# Mutations in a minibinder against thioredoxin-1

The target was thioredoxin-1 from Oscillatoriales: MLLSVSEQQFSKEVLSASTPILVHFWAPWCGLCKLIVPQLEQFQTQWTGQVQVFGINADQNLKLASTYRLQNLPTLILFHQGEPLYRIEHLLRREDLLKTLNGFMLNYQHDCYTRPLKTPEYLQLEA

The starting binder had 82 residues: SLREYRRAERAFKKVAMRMVDKLEKLSQEEKDILRTFLKLLIQKKIFKLIAFGEPVDVEDTLRMIRRIIEEFREAAARARAQ

Predicted complex (target, then binder):
């Protein structure tokens, strides 16, 4: 089961976290949001200790949804050190989700280990 | 078809965004919150129509959008008066 955070907890649990955080913006009426939860749990387990997944109910946290300019649900954003690094918001099929999320983690890890004074160019590549 | 529902959803979002863009006396932050609220509410309404197999009612949806905008404007005005 994925943990949930609210606007009050967001700075501490997401922005100040020592590991990357994948935020899942969802709502009770969003069918696809529910269908992808097993894949999000699998992703968190596969990367145990290296990423945490939190859910945020967009209906109850509209300021956060506005801050990150949500257009639709589900929206997934990977945060690290307070910065939104990667984003998924037009998810058509759930089969592609794990591949995309694993790619985010590999790109993130490569950047951390090879980071010069300048940002590595492959963070600018399409997912 | 789902394609028709998705097309309607996008069209309503565009109309709603134009309505918000024309509003006066709201801050940019207030407009951004209203834009987000309307986008998600429109998605929710279309999802319910799909779930019940109901056709898109354009006038009913536009009334909902206008009502939400007016209620938000009134709430924002009350907040500034305090």
């Amino acid at each position: 089961m994925l943990l949930s955070v609210s606007e009050q907890q967001f700075s501490k649990e997401v922005l100040s976290a020592s590991t990357p955080i994948l935020v899942h913006f969802w709502a009770p009426w969003c069918g696809l949001c529910k269908l992808i939860v097993p894949q999000l749990e699998q992703f968190q387990t596969q990367w145990t200790g290296q990423v945490q997944v939190f859910g945020i109910n967009a209906d109850q946290n509209l300021k956060l949804a506005s801050t990150y300019r949500l257009q639709n649900l589900p929206t997934l954003i990977l945060f690290h050190q307070g910065e939104p690094l990667y984003r998924i918001e037009h998810l058509l099929r759930r089969e592609d989700l794990l591949k995309t999320l694993n790619g985010f983690m590999l790109n993130y890890q490569h950047d951390c280990y090879t980071r010069p004074l300048k940002t590595p160019e492959y963070l600018q590549l399409e997912a | 078809s789902l394609r028709e529902y998705r097309r309607a959803e996008r069209a309503f979002k565009k109309v709603a965004m134009r309505m918000v863009d024309k509003l006066e006396k709201l801050s940019q932050e207030e407009k951004d919150i209203l834009r987000t609220f309307l986008k998600l509410l429109i998605q929710k309404k279309i999802f319910k129509l799909i779930a019940f197999g109901e056709p898109v009612d354009v006038e009913d949806t536009l009334r909902m959008i206008r009502r939400i905008i007016e209620e938000f404007r009134e709430a924002a005005a009350r907040a500034r008066a305090q």

The site combined a helical part of the target, including Leu62, Lys63, Ala65 and Ser66, with the loop residues Trp29, Gln71, Asn72 and Leu73. The binder's second helix lay across both: Asp32, Ile33, Thr36 and Phe37 met the helical part, while Lys39, Leu40, Gln43 and Lys44 met the loops. Lys13 reached in from the binder's first helix.

Every structure and binding effect described here was computed, and none was measured. Each variant was compared with its parent, the best design up to that point.

## D32S/I33W

D32S/I33W registered a large drop in predicted affinity. In the parent, binder Asp32 and Ile33 both made backbone hydrogen bonds to target Ser66, but the variant could not be placed reliably on the target. Such bonds require a close approach, which a bulky tryptophan may have prevented, although neither mutation was tested alone.

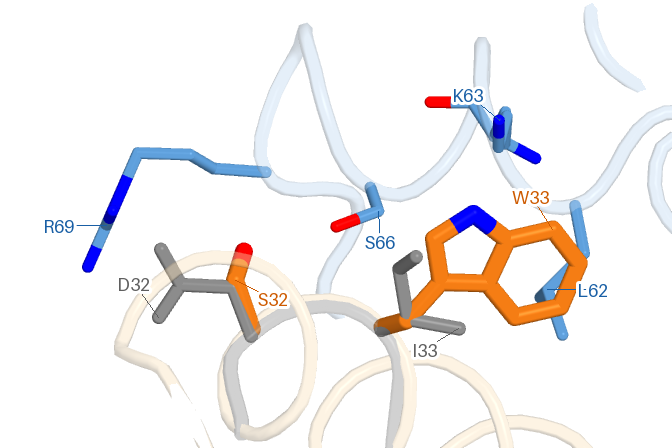
D32S/I33W laid onto the parent's pose near target Leu62, Lys63, Ser66 and Arg69, with old side chains gray, new ones orange and target residues blue. Each close-up shows one of several predicted models, with close polar atoms joined by dashes; the text goes by what most predictions agree on, which may be fewer bonds.

## K44W

Against the target, K44W was predicted to perform far worse than the parent. Binder Lys44 had rested against target Trp29, and no dependable binding arrangement emerged after the swap. Lysine can lay its flexible chain along an aromatic ring, whereas a broad, rigid indole perhaps did not fit.

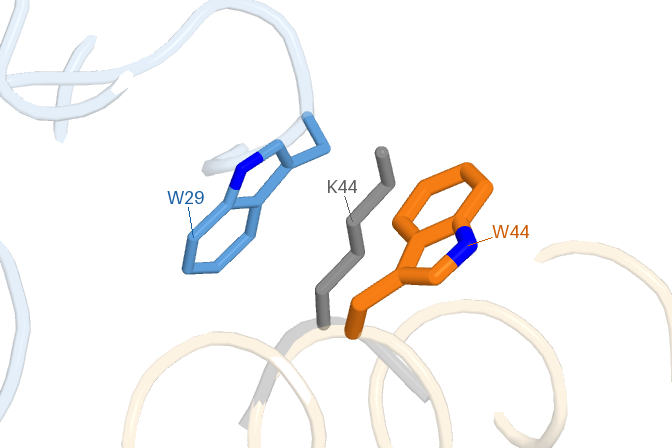
K44W superimposed on the parent's pose beside target Trp29.

## L41Q

Carrying L41Q, the binder was expected to bind far more readily, and this variant became the parent. Neither leucine nor glutamine at this second-helix position kept a steady contact with the target, so contacts did not explain the gain. A polar side chain may have suited the binder's own surface better.

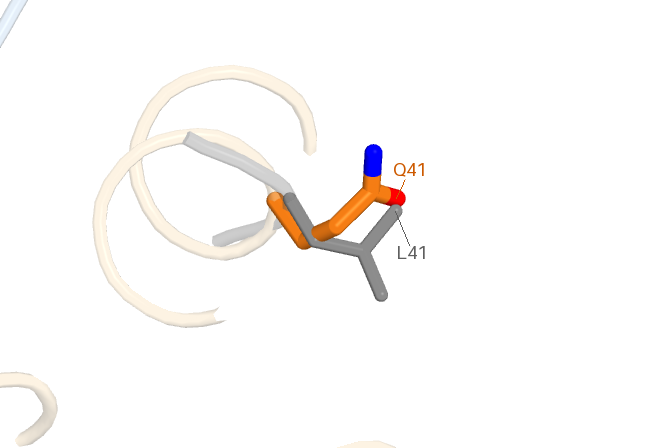
L41Q, with no target residue near enough to be drawn.

## K39I/K44E

With K39I/K44E in place, modelled binding fell steeply. Binder Ile39 still touched target Gln71 but lacked lysine's hydrogen bond to it, and binder Glu44 remained against target Trp29. Binder Leu40 also exchanged its contact with target Asn72 for contacts with Trp29 and Ala58. The altered packing or the loss of two positive charges could have been responsible, and the cost could not be assigned to either mutation.

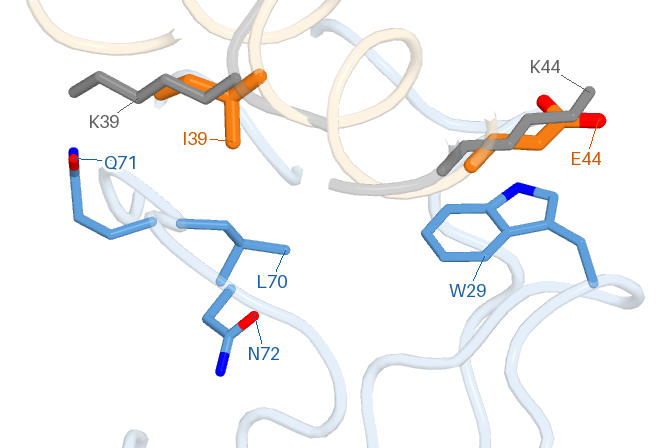
K39I/K44E with target Trp29, Leu70, Gln71 and Asn72.

## K13L

Installing K13L gave what was predicted to be a much inferior binder. Binder Lys13 had donated a hydrogen bond to the backbone of target Gln71, while leucine made no lasting contact. A shorter hydrocarbon side chain cannot supply that bond, so the first helix probably lost a useful tether.

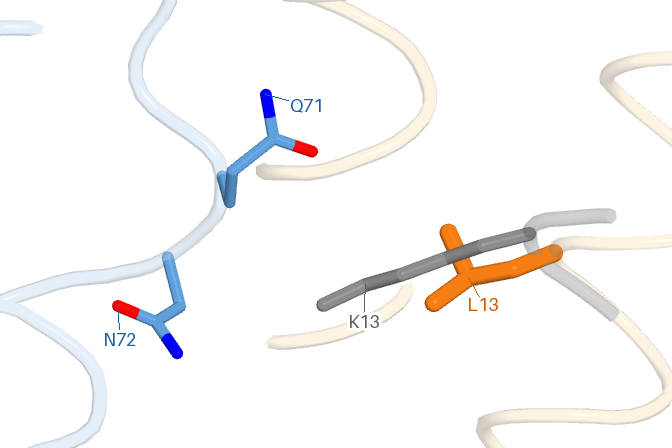
K13L near target Gln71 and Asn72.

## F37K

F37K moved computed affinity up and was carried forward alongside L41Q. Binder Phe37 had packed against target Leu62, and lysine did likewise, so the contacts alone left the gain unexplained. Lysine's methylene groups may have covered the leucine adequately while its charged tip faced water.

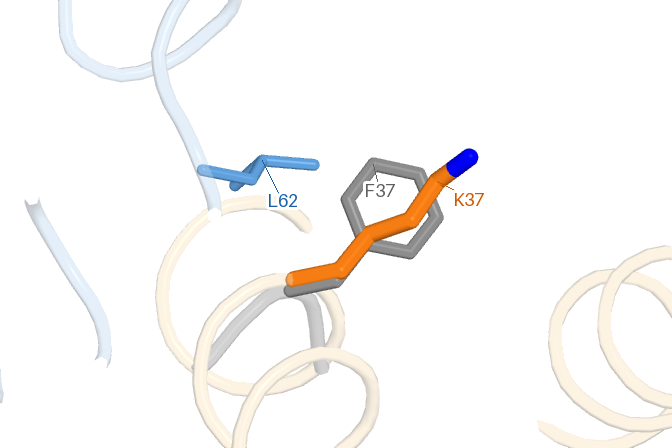
F37K beside target Leu62.

## K39S

The K39S variant performed about on par with the parent in the predictions and was not kept. Binder Ser39 stayed in contact with target Gln71 without hydrogen bonding to it, and the backbone bond from binder Asp32 to target Ser66 also disappeared. Neither bond therefore seemed essential in this parent.

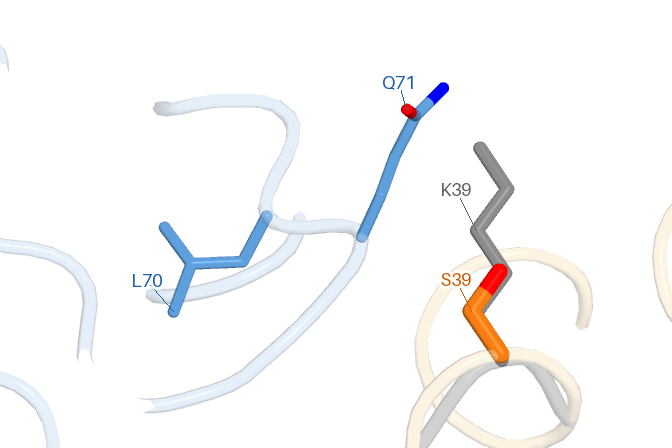
K39S with target Leu70 and Gln71.

## E29Q

Bearing E29Q, the binder was expected to bind much as before, so the parent stood. In that parent, binder Glu29 formed a salt bridge with target Lys63, which the neutral glutamine only grazed. A contact between binder Phe47 and target Trp29 was lost too. Surface salt bridges often contribute little because water competes for both charges, and that may have applied here.

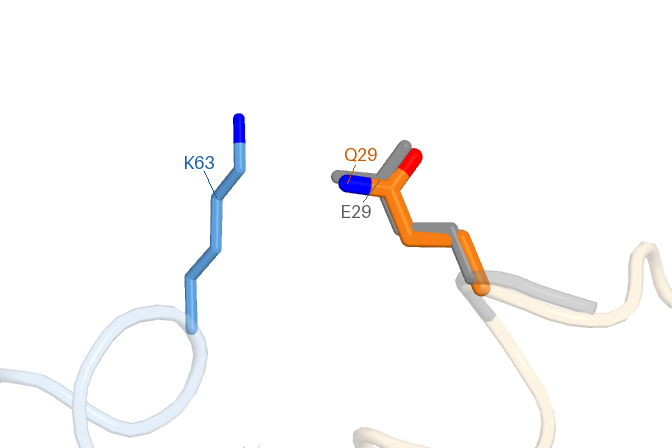
E29Q beside target Lys63.

## L40R

With L40R in place, predicted binding dropped sharply. Binder Leu40 had nestled against target Asn72 and Leu73, and the variant yielded no trustworthy pose. Arginine is longer than leucine and its charge is costly to bury, so it probably clashed with this snug, partly hydrophobic spot.

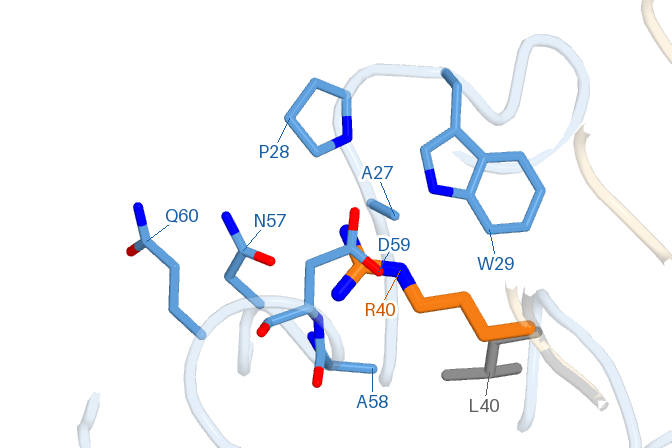
L40R laid onto the parent's pose among target residues including Trp29, Asn57, Ala58 and Asp59.

## L40I/K44W

L40I/K44W made a far poorer binder by computation. No convincing complex replaced the parent's, in which binder Leu40 met target Asn72 and Leu73, and binder Lys44 met target Trp29. K44W alone had been very damaging in an earlier parent and could have accounted for this result, leaving it open whether position 40 tolerated isoleucine.

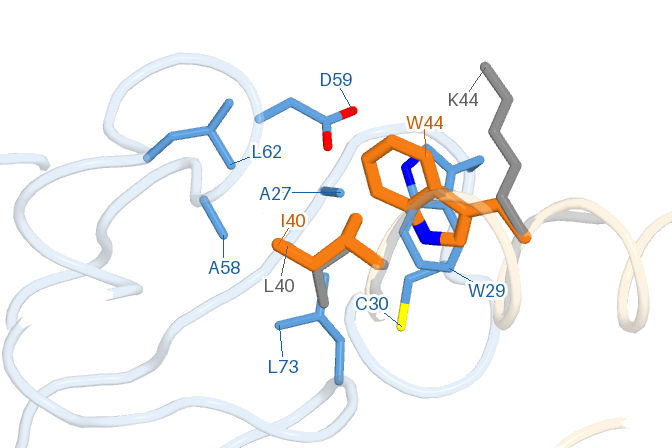
L40I/K44W overlaid on the parent's pose, with target residues including Trp29, Ala58, Leu62 and Leu73.

## E4D

E4D left predicted affinity essentially flat and was not adopted. Binder position 4, in the first helix, had no persistent target contact with either residue. Shortening the side chain by one methylene while keeping its charge presumably changed little that the target could sense.

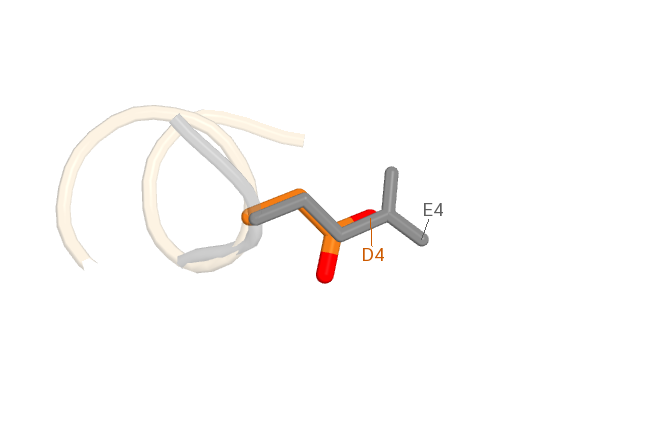
E4D, with no target residue close enough to show.

## D32Y/T36N

D32Y/T36N fared far worse than the parent in the modelling. Binder Asp32 had made a backbone hydrogen bond to target Ser66, and binder Thr36 had packed on target Ala65 and Ser66, whereas the variant's placement was uncertain. Tyrosine's bulk or the loss of threonine's methyl group could have spoiled the fit against these small residues, but the two effects were not separated.

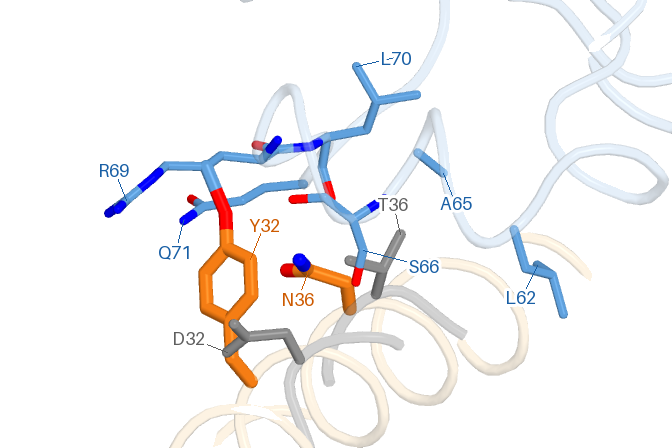
D32Y/T36N with target residues including Leu62, Ala65, Ser66 and Arg69.

## R6Y

With R6Y, the binder was predicted to engage the target about as readily as before, and the parent was retained. Binder Arg6, in the first helix, had only brushed target Leu92, and tyrosine made no stable contact. There was apparently little to lose at this edge of the interface.

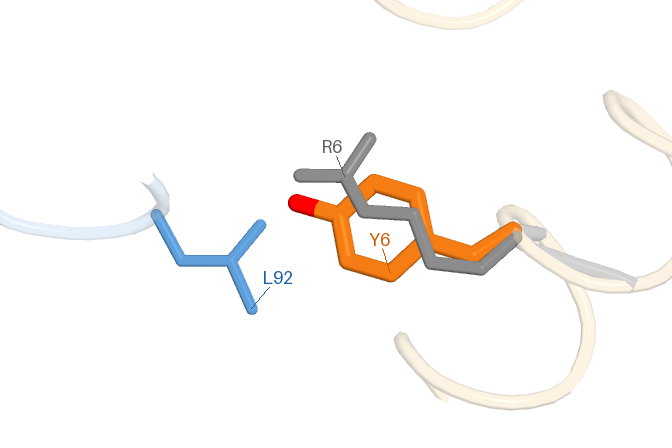
R6Y near target Leu92.

## Q43F

Once Q43F was in place, computed binding fell. Binder Gln43 had packed on target Trp29 and Asn72 and hydrogen bonded to the backbone of Leu73. Phenylalanine touched all three but could not form the bond. Elsewhere, binder Leu40 gained a contact with target Gln71, binder Lys39 lost its hydrogen bond to that residue, and binder Phe47 left target Trp29. The added packing seemingly did not repay the lost bond and the disturbance caused by a larger side chain.

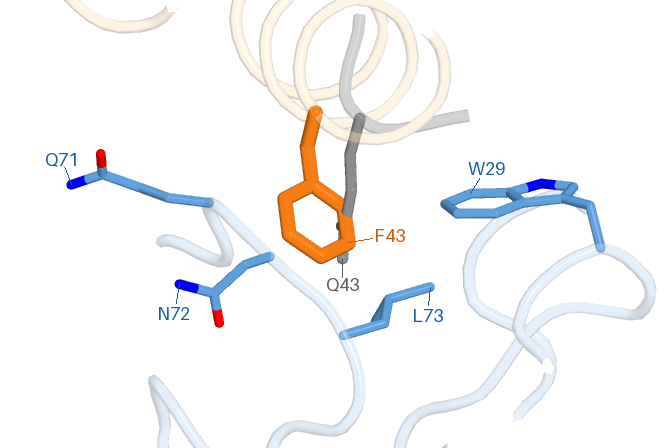
Q43F with target Trp29, Gln71, Asn72 and Leu73.

## F47E/F52E

Installing F47E/F52E produced a superior binder in the predictions, and both mutations joined the parent. Binder Phe47 had leaned on target Trp29, which glutamate scarcely reached, while binder position 52 had no steady target contact before or after. The contacts thus offered no explanation. Replacing two greasy side chains with charged ones may have benefited the second helix's surface, but neither mutation could be credited individually.

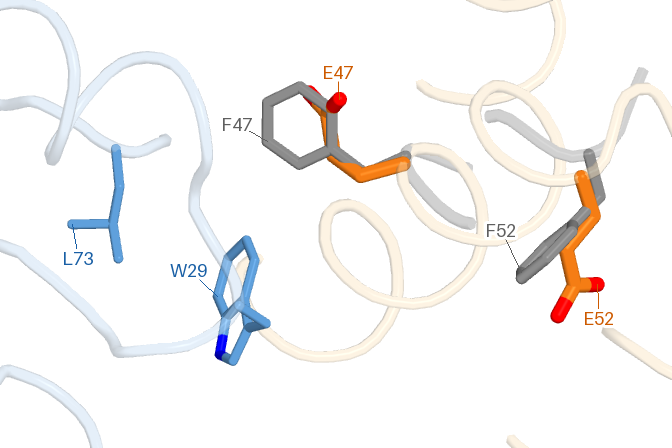
F47E/F52E with target Trp29 and Leu73.

## E29Y/Q43Y

E29Y/Q43Y sent predicted affinity down. Binder Tyr29 packed on target Lys63 in place of the salt bridge. Binder Tyr43 contacted target Trp29, Asn72 and Leu73 and preserved the hydrogen bond to the Leu73 backbone. As with Q43F, target Gln71 gained a contact from binder Leu40 and lost its hydrogen bond from binder Lys39. That recurrence suggested that an aromatic ring at position 43 shifted the interface, although a contribution from E29Y could not be excluded.

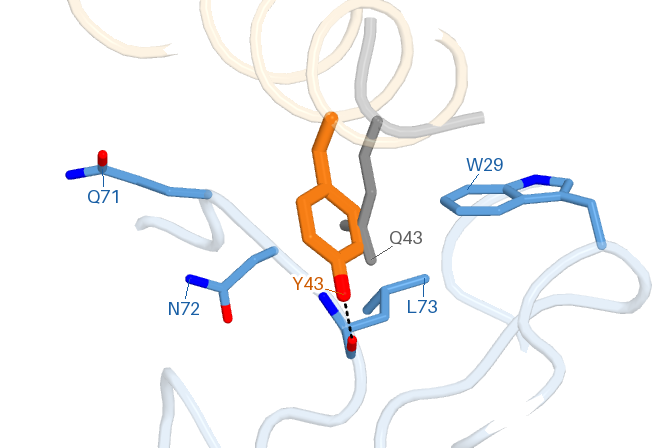
Q43Y with target Trp29, Gln71, Asn72 and Leu73.

## The resulting design and the target's preferences

The best design carried F37K/L41Q/F47E/F52E, had a confidently modelled interface and was predicted to bind far better than the start: SLREYRRAERAFKKVAMRMVDKLEKLSQEEKDILRTKLKLQIQKKIEKLIAEGEPVDVEDTLRMIRRIIEEFREAAARARAQ

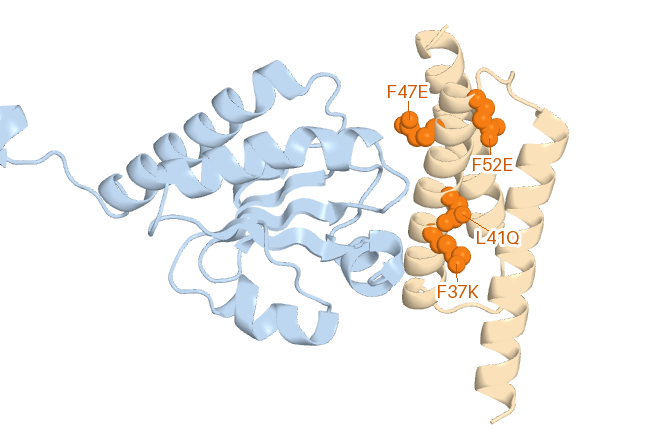
The whole final complex, with the target pale blue, the binder pale orange and the side chains that differ from the start as orange spheres.

Against the target's loops, the predictions favored binder Lys13 donating a hydrogen bond to the Gln71 backbone, and hydrophobic Leu40 packing on target Asn72 and Leu73. They also favored a slim, polar Gln43 bonded to the target's Leu73 backbone and a flexible Lys44 along target Trp29. Against the helical part around target Ser66, they favored keeping the modestly sized Asp32, Ile33 and Thr36 of the binder, though that evidence came from paired mutations.

Polar or charged side chains were preferred over the original hydrophobic ones at binder positions 37 and 41, and at 47 and 52 taken together. Positions 4, 6, 29 and 39 tolerated the single mutations tried. The changes to avoid, as computed, were aromatic rings at 43 or 44, arginine at 40 and loss of the hydrogen bond donor at 13, along with the K39I/K44E pair and, less certainly, bulky residues at 32 or 33.